Interviewer: Which surface of the target does this antibody Fv cover? Here are the starting sequences.

Target: MARPWPETLDFSSADKRLHVRFDDGQAFEIPFETLRVESPSAEVQGHGPGEKKMVTGKKNVGVRAAEPVGRYAVRILFDDGHDSGLFTWDYLYALGEAAR

Binder: VH: EVQLVQSGAEVKKPGASVKVSCKASGYLSLYLYMHWVRQAPGQGLEWIGGIIPVNGKPIYRRKFQGRVTMTADTSTSTVYMELSSLRSEDTAVYYCARDYGPGFKYWGQGTLVTVSS VL: DVQVTQSPSSLSASVGDRVTITCRSSQSLQHSDGIYALSWYLHKPGKAPQLLIYEASNRASGVPDRFSGSGSGTDFTLTISSLQPEDFATYYCMQGLESPDTFGQGTKVEIK

Here is the predicted structure of the unmutated complex.
Amino acid sequence: MARPWPETLDFSSADKRLHVRFDDGQAFEIPFETLRVESPSAEVQGHGPGEKKMVTGKKNVGVRAAEPVGRYAVRILFDDGHDSGLFTWDYLYALGEAAR
Amino acid sequence: EVQLVQSGAEVKKPGASVKVSCKASGYLSLYLYMHWVRQAPGQGLEWIGGIIPVNGKPIYRRKFQGRVTMTADTSTSTVYMELSSLRSEDTAVYYCARDYGPGFKYWGQGTLVTVSS
Amino acid sequence: DVQVTQSPSSLSASVGDRVTITCRSSQSLQHSDGIYALSWYLHKPGKAPQLLIYEASNRASGVPDRFSGSGSGTDFTLTISSLQPEDFATYYCMQGLESPDTFGQGTKVEIK
Repeated sequence: MARPWPETLDFSSADKRLHVRFDDGQAFEIPFETLRVESPSAEVQGHGPGEKKMVTGKKNVGVRAAEPVGRYAVRILFDDGHDSGLFTWDYLYALGEAAR
Repeated sequence: EVQLVQSGAEVKKPGASVKVSCKASGYLSLYLYMHWVRQAPGQGLEWIGGIIPVNGKPIYRRKFQGRVTMTADTSTSTVYMELSSLRSEDTAVYYCARDYGPGFKYWGQGTLVTVSS
Repeated sequence: DVQVTQSPSSLSASVGDRVTITCRSSQSLQHSDGIYALSWYLHKPGKAPQLLIYEASNRASGVPDRFSGSGSGTDFTLTISSLQPEDFATYYCMQGLESPDTFGQGTKVEIK
């Protein structure tokens, strides 16, 4: 299966969603809350299998910035100070599918 | 559909500078590299560098370091490549291209830059 | 810098022929996540290059089935199963694993 590649990424503060389109024609709207709760950081996922932390109270979380990291990921900087998650394109695709 | 439209052909003298633009129509990802690639007559394709529009941070092939400047204007969906201290060997067709899994799916139509004395 | 070298530099073929072009890199092109950072392009004079294959074996959208990519590590192959009139062009491989991105020297496919 081909690795999904994003064609557009739009972090919309107005509706608090990431709008992403991938090269297979799939388009997703991923709530910022989902991105924050499912952040792929050690703070959220822990340092090994089964160590994921429950993150609550993030219904209104914003994204203040996003920074490209290499060719395959973006670091999302949330307005609650969380900035340690690297969101790969594969991970965003999986989150988009799950959020449907 | 994404389309990249480049500025027109340029004729320059040695020692001058040229600035080529590349405007995206349709969707533009600000978080992916826009690359510049050239082909001199009778030669293969040569990567020059790339820039990520959202942060304006370029990477350049070492050969061009000090002579090339890449910039982006996100409000107009346009990236620029400026090459200075032009030499006759800089005569080439210059392409912009967008990053795509680590390849380039979308290409501009090309801009011929001719450097002649 | 990672170097990629194509073979052959040129070839002559007829419509309907099976064509294979190889690309060898100076080091493994496997990224830490398991993908191969190798792509293939078709280039005709006066036109922009066209992406055919990315990640060694994935056909780009709109590229006909007759184009396929294979290989791993340092050795990669582009295959055109049945050459068509529009396929007479120069073909390039490119590695995108490490900056600078580097192209092979090209393989010119000419009509016999």

Designer: It covers the N-terminal loop and strand of a gamma-butyrobetaine hydroxylase-like N-terminal domain-containing protein from Pseudomonadota, plus a hairpin from A66 to V74. Hydrophobic W5, L9, F11 and P68 lie among charged R3, E7, D23 and R71. All structures and binding outcomes here are computed predictions, not measurements. Binder residues are marked heavy or light, unmarked ones are the target's, and numbering is sequential along each chain.

Interviewer: What is the net effect of heavy D99Q?

Designer: None is predicted. This CDR-H3 position keeps its packing and backbone hydrogen bond with W5, while its salt bridge to R71 gives way to packing, which may compensate. The starting design remains the incumbent, the best so far, on which each variant is built.

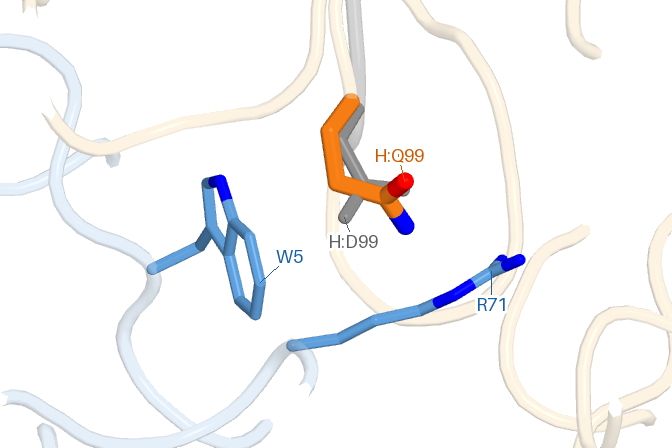
Heavy D99Q is shown beside W5 and R71, with the old side chain gray, the new one orange and target residues blue. The close-ups each come from a single predicted structure, whose polar contacts are dashed; some don't hold up in repeat predictions, and the text doesn't count them.

Interviewer: Does light D101E make the association less stable?

Designer: No, modelled stability is about the same. The longer acid in CDR-L3 still pairs with R71.

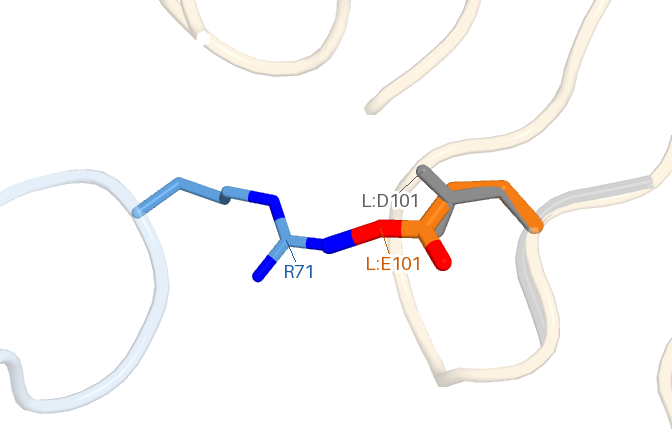
Light D101E is shown with R71, the old binder laid onto the new pose.

Interviewer: Is heavy Y31R/heavy N55W/light Y54M a stronger or weaker candidate?

Designer: Weaker, the prediction suggests. Heavy Y31 in CDR-H1 normally rests against L9, F11 and A66, whereas the other two positions only graze the target. Arginine may suit that hydrophobic patch poorly, but the variant has no reliable pose, and no substitution is isolated.

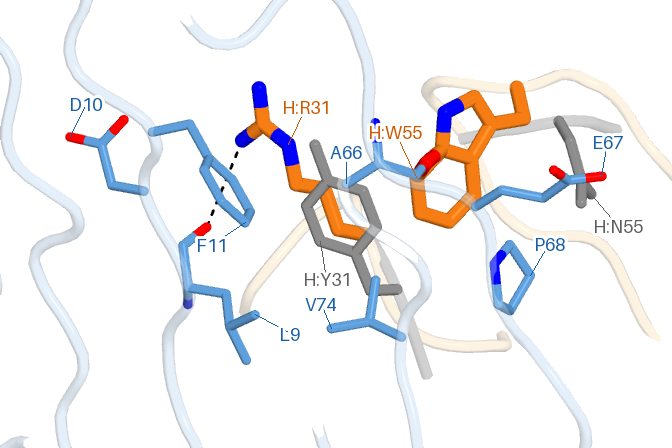
Heavy Y31R/N55W is shown near L9, F11, A66 and P68.

Interviewer: Will heavy H35Q/heavy Y100F/light I35G engage the target more strongly?

Designer: No, about as strongly in the model. Heavy F100 keeps W5 but loses the hydrogen bond to D23, light G35 gives up Y72, and heavy Q35 loses a marginal contact with R71. New contacts, including heavy P102 and light Y54 against W5, may offset this.

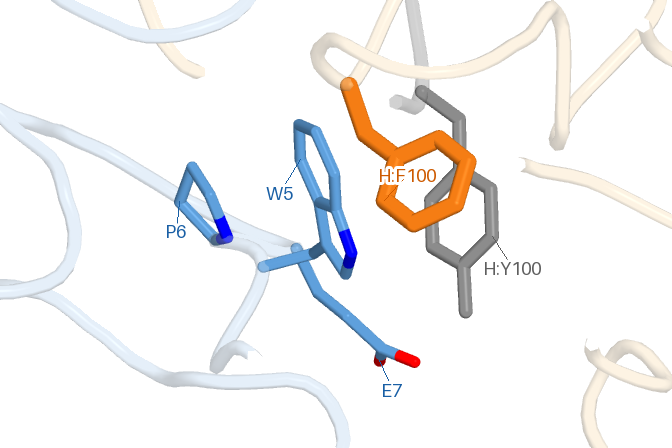
Heavy Y100F is shown with W5, P6 and E7, the old binder laid onto the new pose.

Interviewer: Is heavy Y31E harmful or helpful?

Designer: Harmful, by prediction. The pose is uncertain, but a charge probably makes a poor replacement for a ring lying against L9, F11 and A66.

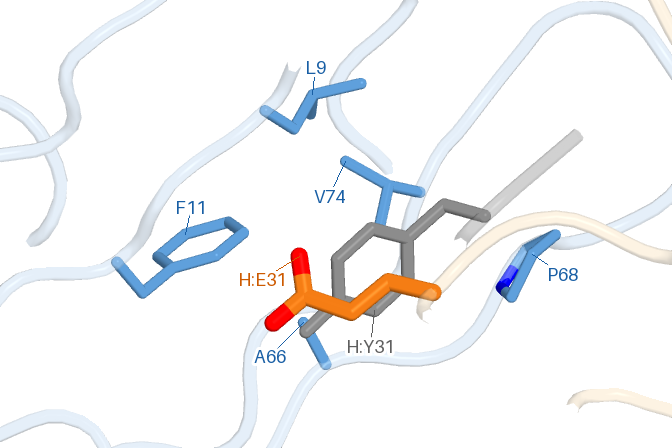
Heavy Y31E is shown with L9, F11, A66 and V74.

Interviewer: Does heavy S29N strengthen or weaken the complex?

Designer: It greatly strengthens the predicted complex and becomes the incumbent. Serine in CDR-H1 only brushes E7, T8 and L9, whereas asparagine hydrogen-bonds to the P6 backbone, plausibly because its amide reaches farther. Heavy Y27 also gains a bond to the L9 backbone, although heavy R98 loses one to the E7 backbone.

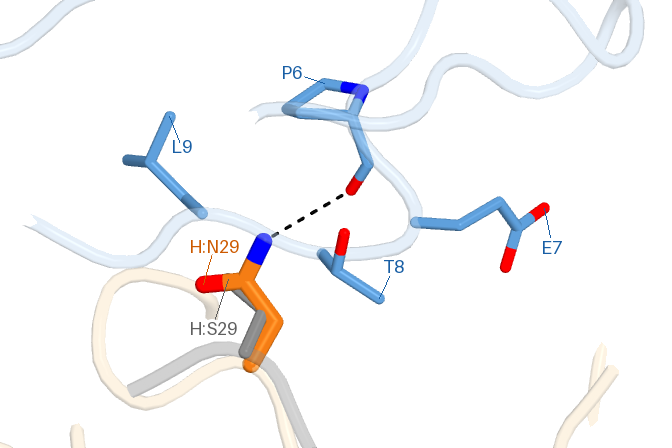
Heavy S29N is shown alongside P6, E7, T8 and L9.

Interviewer: What does heavy Y100I do to binding overall?

Designer: It brings a predicted net loss. Isoleucine in CDR-H3 still meets W5 but drops D23. The phenylalanine variant drops D23 without a net cost, so a flat side chain may fit W5 better than a branched one.

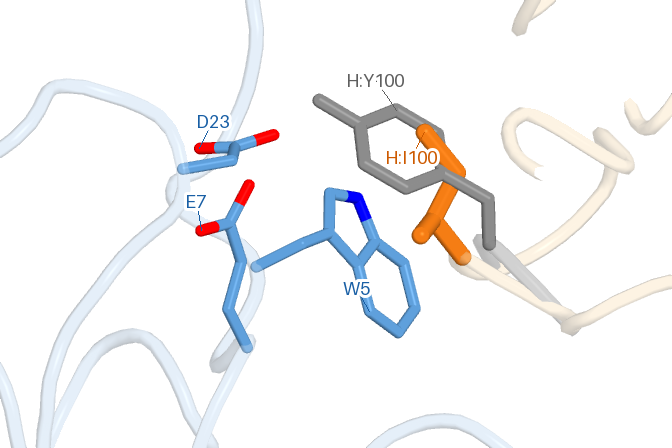
Heavy Y100I is shown with W5, E7 and D23.

Interviewer: Does heavy Y31F/light D33S destabilize the association?

Designer: Yes, it is predicted to be less stable. Heavy F31 retains the tyrosine's hydrophobic contacts, while light S33 in CDR-L1 loses a salt bridge to R3. Either the missing hydroxyl or the change to serine could be responsible.

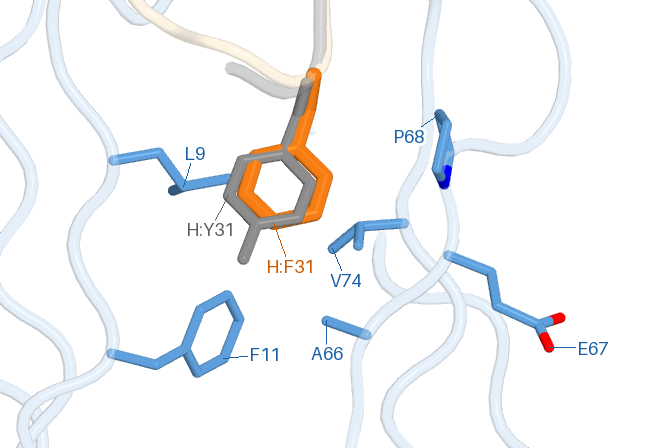
Heavy Y31F is shown with L9, F11, A66, P68 and V74.

Interviewer: Would heavy Y31R/D99F be a stronger or weaker candidate?

Designer: Far weaker in the prediction, with no dependable pose. It removes both the ring on the hydrophobic patch and an acid paired with R71, so the damage may come from both sites.

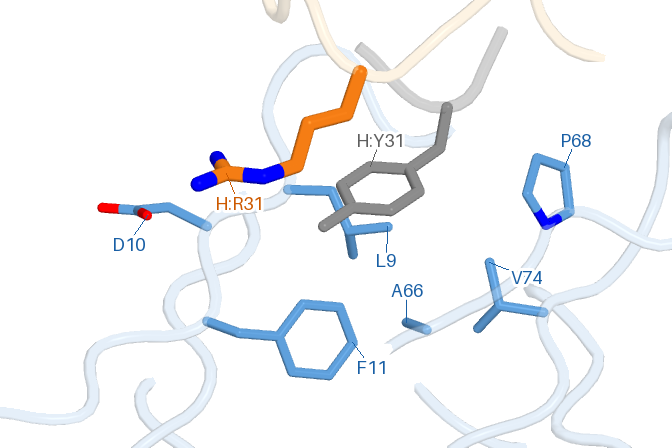
Heavy Y31R is shown near L9, F11 and A66, the variant laid onto the earlier design's pose.

Interviewer: Will heavy I52T give a stronger hold?

Designer: No, the expected hold is similar. Threonine in CDR-H2 is branched like isoleucine and still lies against P68.

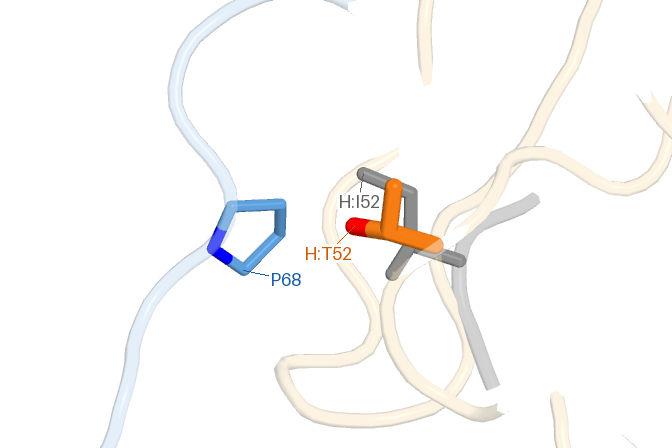
Heavy I52T is shown next to P68.

Interviewer: Does heavy L32F/light N58R help or harm?

Designer: It harms predicted binding. Heavy F32 adds W5 and P6 to its W89 contact, and light R58 reaches beyond A2 to bond with the R3 backbone. Yet heavy N29 loses its bond to P6, which may outweigh those additions.

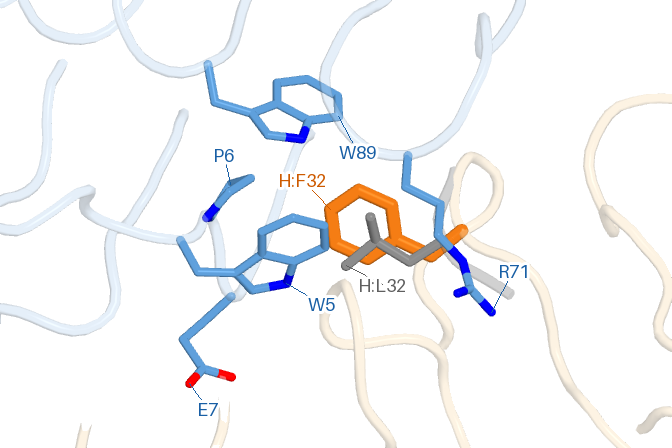
Heavy L32F is shown among W5, P6 and W89.

Interviewer: Does heavy Y100R/light N58I strengthen or weaken the complex?

Designer: It strengthens the modelled complex, and both substitutions join the incumbent. Heavy R100 stays against W5, replaces the hydrogen bond to D23 with a salt bridge, and bonds to the R3 backbone. Light I58 in CDR-L2 simply keeps A2. Arginine's flat, charged tip seems the likelier cause, though it is not tested alone.

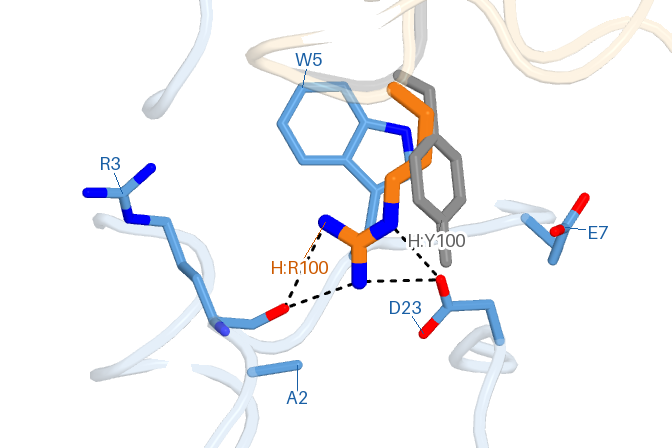
Heavy Y100R is shown with R3, W5 and D23.

Interviewer: What is the net effect of heavy P102G/light H31Y/light D33E?

Designer: There is no computed net change. Light Y31 adds R3 to its Y72 contact, while heavy G102 stays peripheral. Light E33 loses the R3 salt bridge but also escapes the like charge of D90, so gains and losses may cancel.

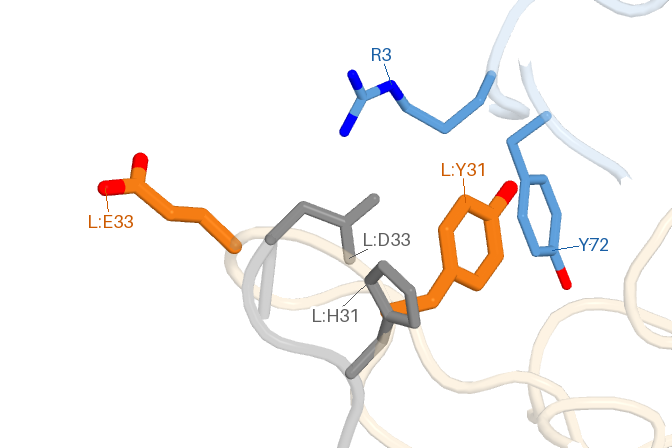
Light H31Y/D33E is shown with R3 and Y72.

Interviewer: Does light D33Q make the association less stable?

Designer: No, predicted stability holds. Glutamine gives up the R3 salt bridge and removes the negative charge near D90. That bridge therefore looks dispensable in this incumbent.

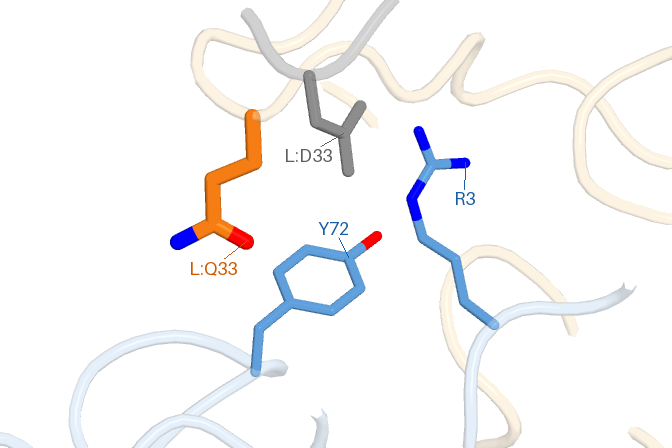
Light D33Q is shown near R3 and Y72.

Interviewer: Is heavy R100Y/light D33E a stronger or weaker candidate?

Designer: Much weaker, according to the model. Heavy Y100 returns to a hydrogen bond with D23 and loses the R3 backbone, while light E33 also releases R3. Since light D33E is tolerated in another combination, suspicion falls mainly on losing arginine.

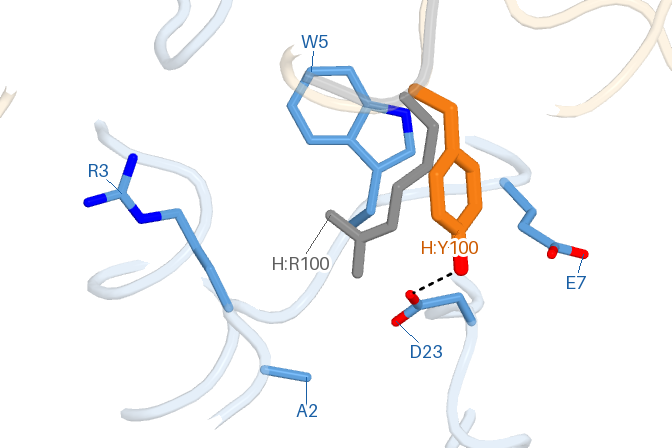
Heavy R100Y is shown with R3, W5 and D23.

Interviewer: Will heavy N29S/I52V engage the target more strongly?

Designer: No, less strongly by prediction. Valine preserves the P68 contact, but serine loses the P6 backbone bond. That loss is the probable cause, given the result for heavy S29N alone.

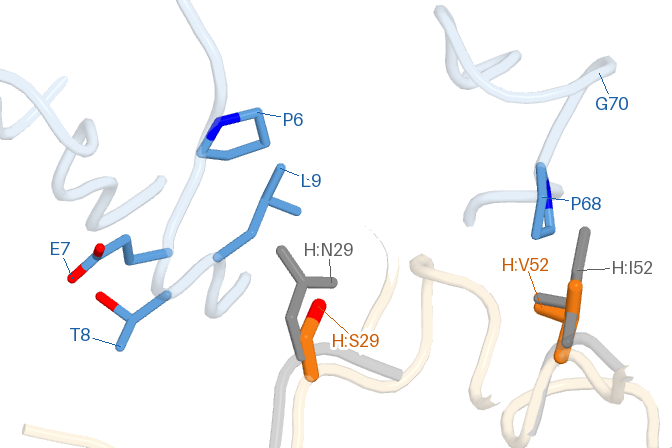
Heavy N29S/I52V is shown with P6, E7 and P68.

Interviewer: Is heavy I52Y/P58A/G101Y harmful or helpful?

Designer: Helpful, the prediction indicates, and all three enter the incumbent. Heavy Y52 keeps P68 and adds a hydrogen bond to the R71 backbone. Heavy Y101 sets a ring against W5 and R71, where glycine offers little. Heavy position 58 makes no lasting contact either way. The tyrosines plausibly fill unused space, but their contributions cannot be separated.

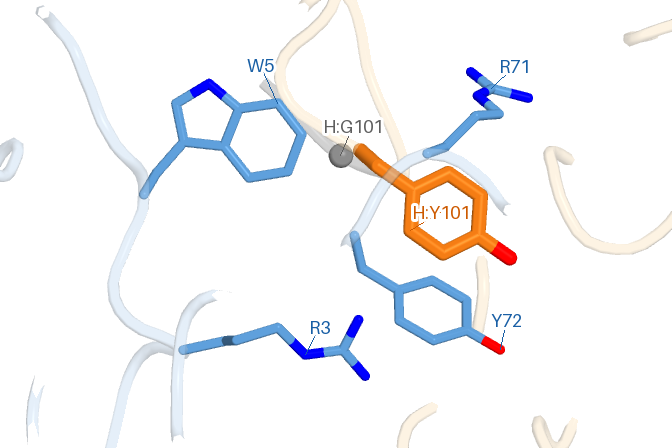
Heavy G101Y is shown among R3, W5, R71 and Y72.

Interviewer: Does heavy N29F/heavy F104L/light D33S strengthen or weaken the complex?

Designer: It weakens the predicted complex. Heavy F29 lies along P6 through L9 but cannot make asparagine's bonds to the P6 and E7 backbone. Heavy L104 loses a faint R71 contact, and light S33 releases R3. Packing may be a poor trade for those hydrogen bonds, though all three substitutions could contribute.

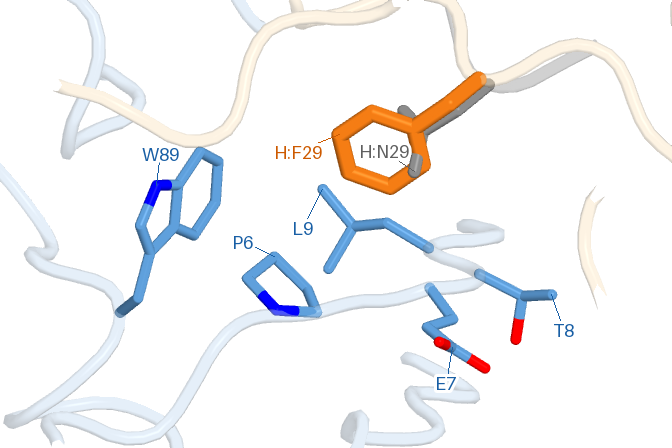
Heavy N29F is shown alongside P6, E7, T8 and L9.

Interviewer: Which design is best overall?

Designer: The one carrying heavy S29N/I52Y/P58A/Y100R/G101Y and light N58I. Its predicted binding is far better than the starting design's, and its interface is confidently modelled.

Final sequence: VH: EVQLVQSGAEVKKPGASVKVSCKASGYLNLYLYMHWVRQAPGQGLEWIGGIYPVNGKAIYRRKFQGRVTMTADTSTSTVYMELSSLRSEDTAVYYCARDRYPGFKYWGQGTLVTVSS VL: DVQVTQSPSSLSASVGDRVTITCRSSQSLQHSDGIYALSWYLHKPGKAPQLLIYEASIRASGVPDRFSGSGSGTDFTLTISSLQPEDFATYYCMQGLESPDTFGQGTKVEIK

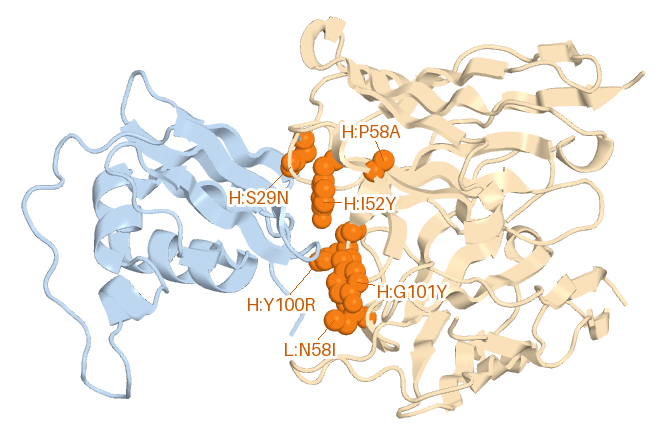
The final complex is shown with the target pale blue, the binder pale orange and side chains that differ from the start as orange spheres.

Interviewer: What does this target want from a binder?

Designer: The predictions favor an interface led by the heavy chain. In CDR-H1, that means an amide at heavy 29 for the P6 and E7 backbone, and tyrosine at heavy 31 over L9, F11, A66 and V74. With evidence only from combined substitutions, they also favor arginine at heavy 100 between W5 and D23, and tyrosines at heavy 52 and 101 around R71. Heavy D99 and light D101 pair with R71, and heavy R98 with E7, though not every salt bridge seems essential: heavy 99 and light 33 each tolerate glutamine.

The predictions argue against a charge at heavy 31, isoleucine at heavy 100, and extra bulk that costs heavy N29 its hydrogen bonds to the target's backbone.